The target was the minor capsid protein from a bacteriophage.

Target sequence: MNAEIVAQIIAGALHERPEFANVPIWEPTDEEKDGDTALLVNVTGADEIIPGNYTYKISGEIMYRQRSAEADPSGLVLDITAFSQACAEVMRALIGRSNGPDDPAAWVVLGAELSPAIPGTSETYMVYKCAYELFIQF

Starting minibinder sequence: SDRERFRRTAERIVEFLMPAPPRRERLAASLGVDPDDPASDDAFAEYYSEILGEISADELREAFRRFRRR

All structures and binding outcomes below were computed, so each is a prediction rather than a measurement.

## Candidate 1

With Glu15→Asp in helix 1 and Ser30→Ala in helix 2, the binder ended up binding better in the prediction. Ser30 had only grazed the target's Ile50 and Asn53, whereas alanine rested against Ile50, a plausible fit for a methyl group. Asp15 gave up a faint contact with target Pro101, and binder Leu27 gained packing and a backbone hydrogen bond with target Asn53. Their effects were not separated, and both swaps were carried forward in the incumbent, the best design so far.

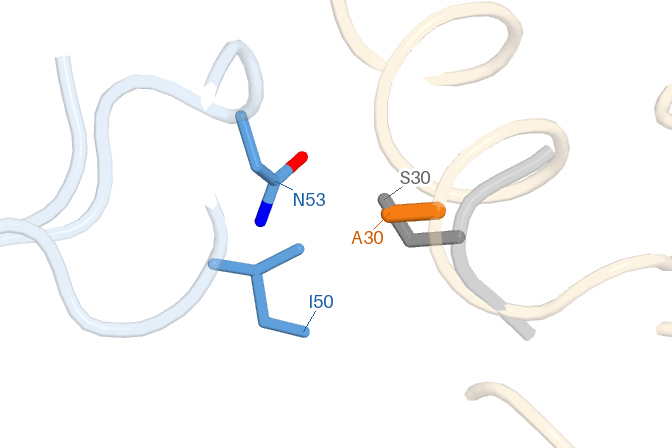
Ser30→Ala near Ile50 and Asn53, with the old side chain gray, the new one orange and target residues blue. Only one of the repeated predictions is pictured each time, with dashes for its possible hydrogen bonds; some don't hold up in repeat predictions, and the text doesn't count them.

## Candidate 2

Due to Thr9→Ile in helix 1, the modelled interaction was reinforced. Threonine had only brushed the target's Ile95 and Gly96, while isoleucine settled against both, probably because a larger, fully nonpolar side chain covered this loop better. Binder Arg5 also gained a hydrogen bond to the backbone of target Arg92. This candidate became the incumbent.

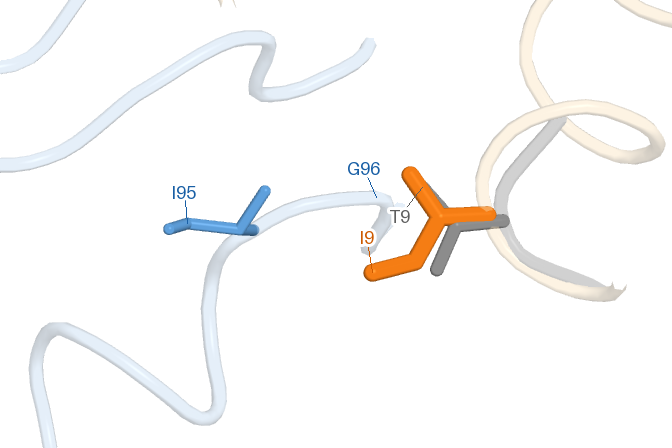
Thr9→Ile beside target Ile95 and Gly96.

## Candidate 3

With Ile9→Thr and the helix 3 swap Glu50→Arg included, the binder was predicted to underperform the incumbent by far. It could not be placed reliably on the target. The reversion removed the isoleucine covering target Ile95 and Gly96, but earlier designs had docked with Thr9, suggesting that the charge reversal added to the damage. Glu50 had held no steady target contact, so the contacts did not explain how.

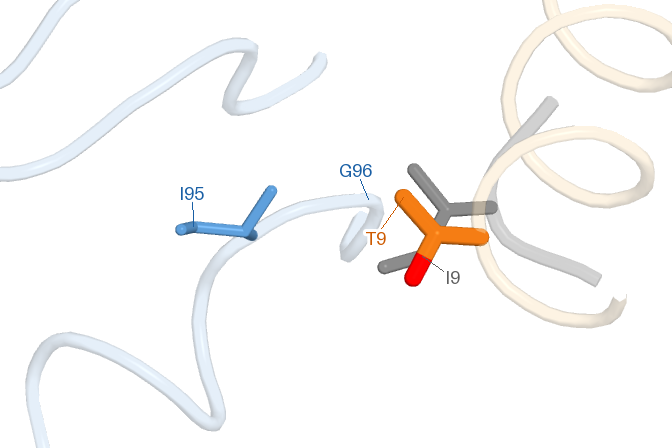
Ile9→Thr beside target Ile95 and Gly96.

## Candidate 4

With Tyr47→Asn in helix 3, predicted binding ended up about as good as before. Tyrosine had lain against the target's Ile50 and hydrogen-bonded to Asn53 and Thr55. Asparagine merely grazed Ile50, and binder Ala30 lost its contact with that residue too. The tyrosine was apparently dispensable despite its contacts, but with no gain, the incumbent stayed.

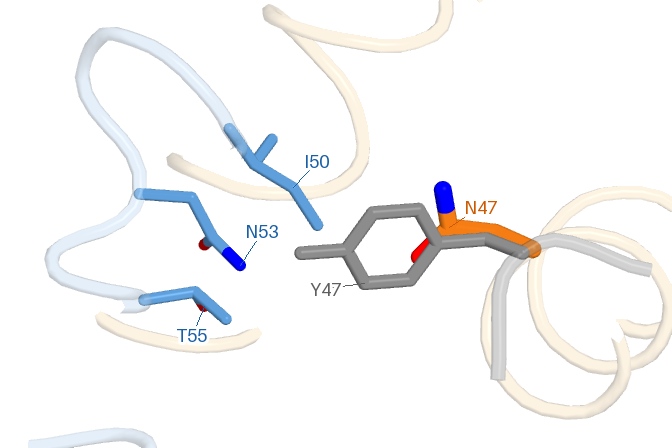
Tyr47→Asn near target Ile50, Asn53 and Thr55.

## Candidate 5

Due to Phe16→Trp in helix 1 and Arg23→Met in helix 2, the modelled interaction was severely undermined, and no dependable complex emerged. Phe16 had nestled among the target's Pro101, Ala106, Trp107, Val108, Gln137 and Phe138. Tryptophan may have been too large there, while methionine could not reproduce the hydrogen bond from Arg23 to the Pro101 backbone. Either swap could have been responsible, and neither was kept.

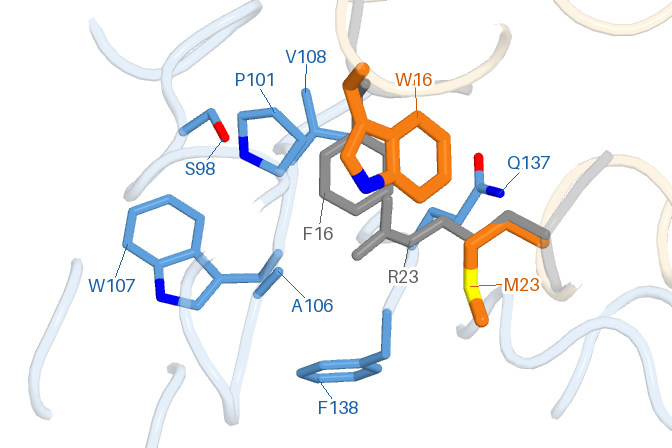
Phe16→Trp and Arg23→Met overlaid on the earlier pose, near target Pro101, Trp107 and Phe138.

## Candidate 6

Carrying Phe16→Asn together with Arg23→Gln and Leu27→Val in helix 2, the binder was expected to fall far short of the incumbent. Its placement became uncertain. Asparagine removed the ring next to target Trp107 and Val108, glutamine shortened the side chain that had reached the Pro101 backbone, and valine put a branched, less helix-friendly residue where Leu27 had met target Asn53. The loss could not be assigned to any one swap.

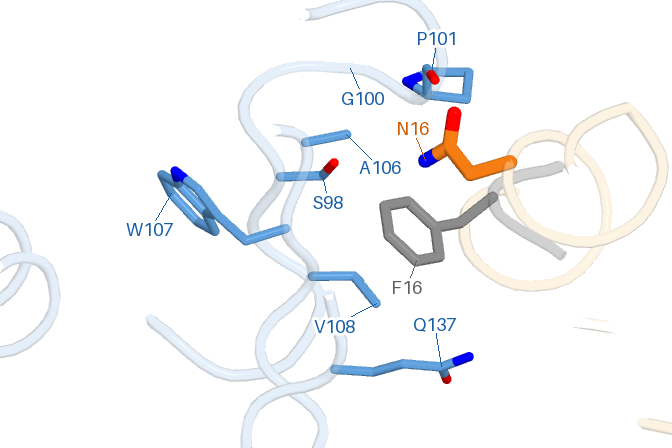
Phe16→Asn overlaid on the earlier pose, near target Pro101, Trp107 and Gln137.

## Candidate 7

As for Arg5→Glu and Ile13→Tyr in helix 1, combined with Arg26→Asn in helix 2, predicted binding ended up far worse. No reliable docking was found. Arg5 had engaged target Arg92, Ile13 had rested on Leu110, and Arg26 had lain along Tyr54. Glutamate might have suited the charge of Arg92, but it could not donate the hydrogen bond to its backbone. Crowding by Tyr13 and the short reach of Asn26 were also possible causes.

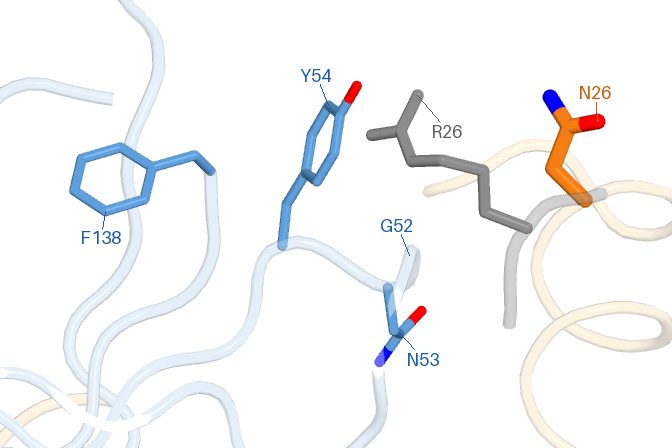
Arg26→Asn overlaid on the earlier pose, near target Asn53, Tyr54 and Phe138.

## Candidate 8

Due to Arg5→Ala alone, the predicted interaction was weakened. Arg5 had leaned against the target's Arg92 and hydrogen-bonded to its backbone, despite their like charges. Alanine made no lasting contact, and the salt bridge from binder Asp2 to Arg92 also disappeared. The long side chain therefore seemed to contribute more than charge repulsion cost, and Arg5 was retained.

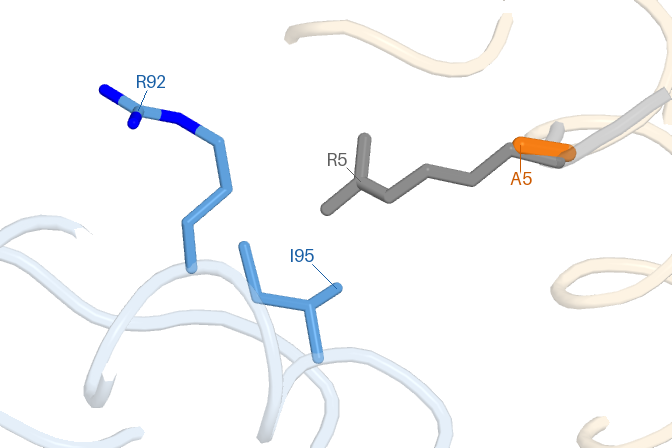
Arg5→Ala near target Arg92 and Ile95.

## Candidate 9

With Arg5→Ile and the helix 3 swap Ile51→Lys, the binder was predicted to trail the incumbent badly, and its position on the target was unresolved. Isoleucine could not supply the hydrogen bond to the backbone of target Arg92. Ile51 had sat against the target's Leu110 and Phe135, where burying a lysine charge would probably be costly. The swaps were confounded, and both were dropped.

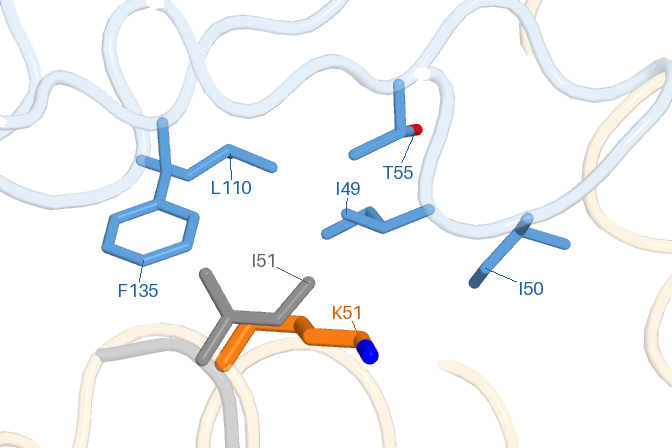
Ile51→Lys near target Ile49, Leu110 and Phe135.

## Candidate 10

With Phe16→Thr and Tyr47→Thr, the binder ended up far worse in predicted binding and lacked a trustworthy pose. Threonine was too short to replace either the ring beside target Trp107 and Val108 or the tyrosine reaching Asn53 and Thr55. Since position 47 had tolerated asparagine, position 16 was the likelier source of trouble, although this was not tested separately.

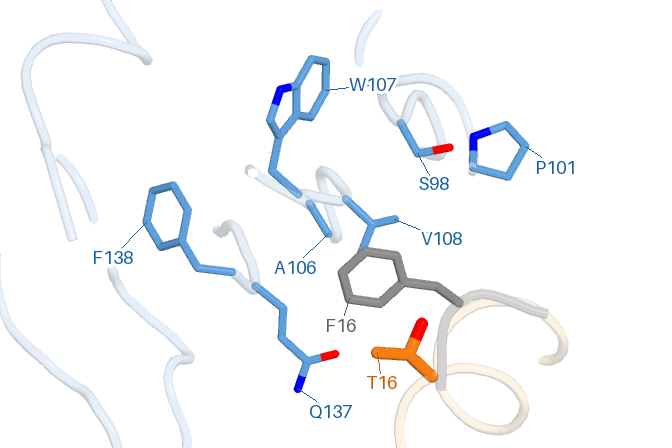
Phe16→Thr near target Trp107, Val108 and Gln137.

## Candidate 11

Due to Ile9→Val, the modelled interaction was undermined. Valine still touched the target's Ile95 and Gly96, but with one carbon fewer it presumably buried less surface. Together with the threonine comparison, this suggested that size mattered here as well as nonpolar character. Ile9 remained in the incumbent.

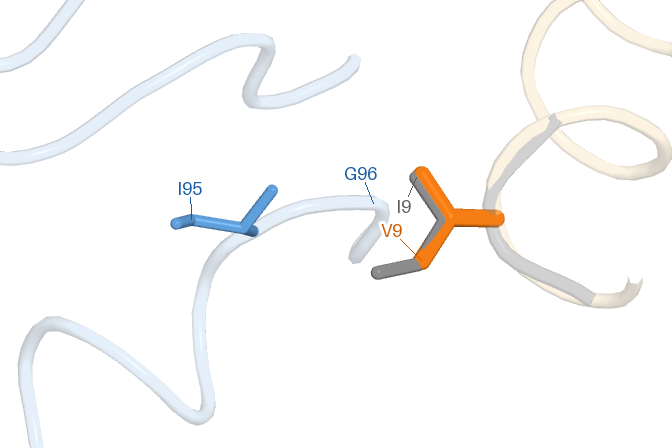
Ile9→Val beside target Ile95 and Gly96.

## Candidate 12

With Arg5→Lys and Tyr47→Asp included, the binder was expected to underperform the incumbent by a wide margin. No credible binding arrangement was obtained. Lysine kept the positive charge near target Arg92 without arginine's flat, hydrogen-bonding head, while aspartate introduced a charge where tyrosine had met the nonpolar target Ile50. Either change might have been unfavorable, and neither was adopted.

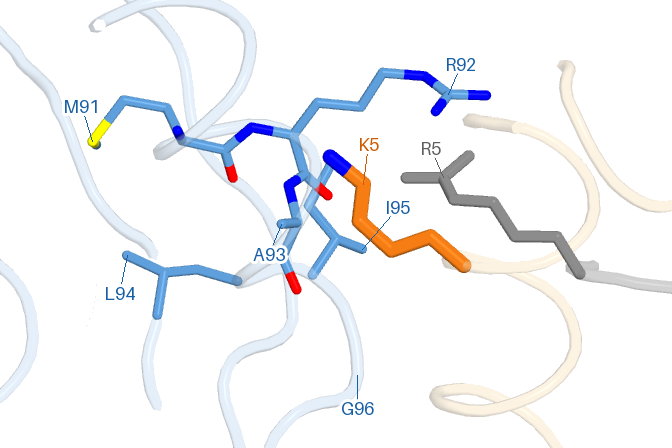
Arg5→Lys overlaid on the earlier pose, near target Arg92 and Ile95.

## Candidate 13

As for Leu52→Tyr in helix 3, predicted binding ended up far worse. Tyrosine preserved leucine's contact with target Leu110 and also reached Ile95, while binder Phe16 lost touch with target Pro101. The added contact brought no net benefit, possibly because the bulky ring disturbed the seating of the helices. Leu52 was kept.

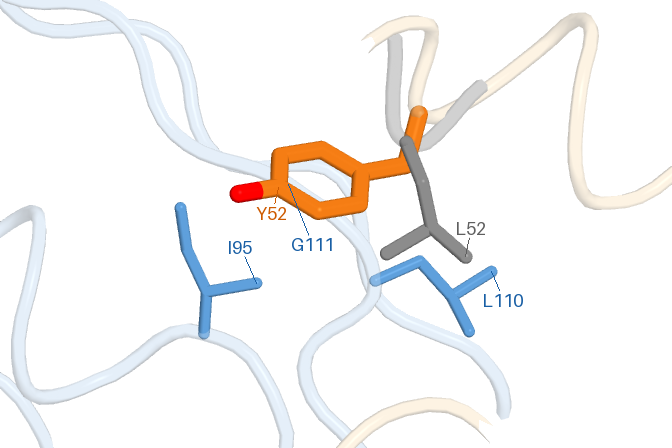
Leu52→Tyr near target Ile95, Leu110 and Gly111.

## Candidate 14

Due to Asp2→Glu and Pro19→Gly, both in helix 1, the predicted interaction was reinforced. Glu2 maintained the salt bridge to target Arg92, position 19 had no steady target contact before or after, and binder Phe16 lost its contact with target Pro101. These contacts did not explain the gain, though a longer acid or a more flexible backbone may have helped. Both swaps entered the incumbent.

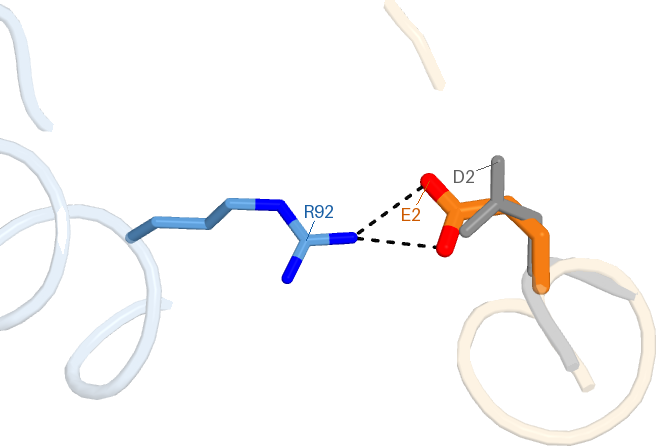
Asp2→Glu beside target Arg92.

## Candidate 15

With Phe16→His, Leu27→Asn and Tyr47→Val included, the binder was predicted to outbind the incumbent. Histidine kept a ring against the target's Ala106, Trp107, Val108 and Gln137. It traded packing against Phe138 for hydrogen bonds to Gln137 and to the backbones of Gln137 and Phe138. Asn27 exchanged leucine's contacts with target Asn53 for a hydrogen bond to Gln137, while Val47 only skimmed Ile50 and lost tyrosine's hydrogen bonds.

Elsewhere, binder Arg26 gained hydrogen bonds to the backbones of target Asn53 and Phe138, and Ala30 shifted from Ile50 to Asn53. Binder Arg5 and Tyr48 stopped packing against Arg92 and Gln137, respectively. The new polar network plausibly outweighed these losses, although no swap was isolated. All three were carried forward.

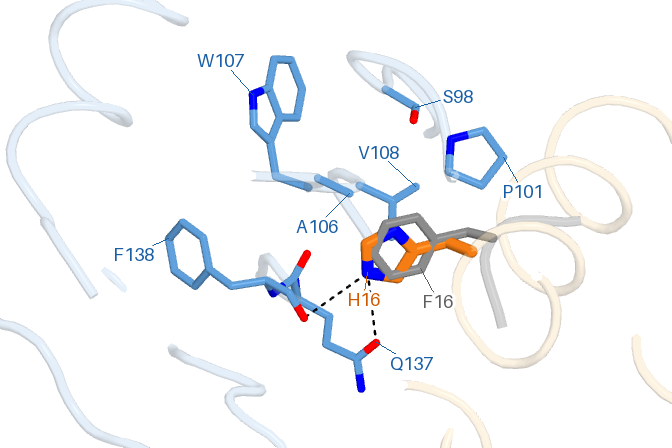
Phe16→His near target Trp107, Val108, Gln137 and Phe138.

## Candidate 16

With Ile13→Val in helix 1 and Ile55→Val in the loop after helix 3, the binder ended up with better predicted binding. Val13 kept the contact with target Leu110, and position 55 had no lasting target contact in either form. Binder Arg5 regained its packing against target Arg92, and Asn27 added a hydrogen bond to target Asn53. The smaller side chains may have allowed closer seating, but their contributions were not separated. Both were kept.

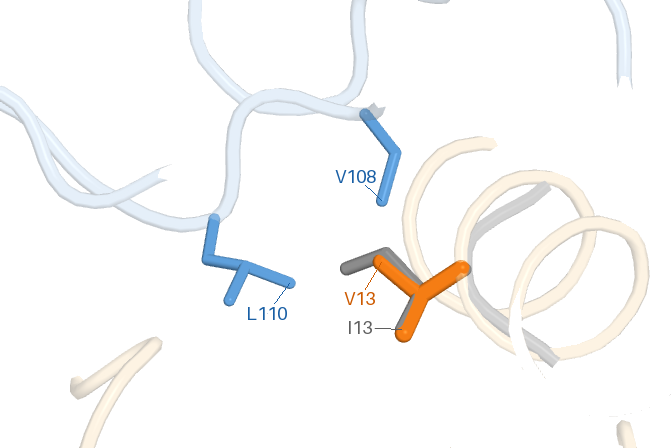
Ile13→Val near target Val108 and Leu110.

## Overall result

Candidate 16 was the best design, with a confidently modelled interface and far better predicted binding than the starting binder.

Final sequence: SERERFRRIAERVVDHLMGAPPRRERNAAALGVDPDDPASDDAFAEVYSEILGEVSADELREAFRRFRRR

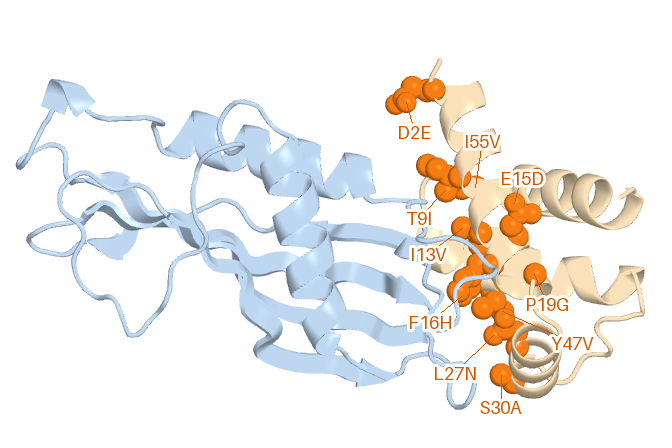
The final complex, with the target pale blue, the binder pale orange and side chains that differ from the start shown as orange spheres.

## What the predictions favored

The predictions favored moderately sized aliphatic side chains over the target's nonpolar surface. Binder Val13, Ile51 and Leu52 gathered around target Leu110, with Ile51 also reaching Ile49 and Phe135. At binder position 9, facing Ile95 and Gly96, isoleucine outperformed both valine and threonine.

Around target Asn53, Gln137 and Phe138, they favored hydrogen-bonding groups, supplied by binder His16, Arg26, Asn27 and Tyr48. Position 16 appeared to need a compact ring, either histidine or phenylalanine. Tyr48 also reached the target's Ile50 and Thr55, while position 47 could do without its tyrosine. Binder Arg23 bonded to the backbone of target Pro101, and target Arg92 was held by Arg5 and by salt bridges from Glu2 and Glu54.

The clearest things to avoid were tyrosine at binder position 52, a smaller residue at 9 and alanine at 5. Combinations containing tryptophan, asparagine or threonine at 16, tyrosine at 13, aspartate at 47, arginine at 50 or lysine at 51 were also disfavored, although none of those swaps was tested alone against its incumbent.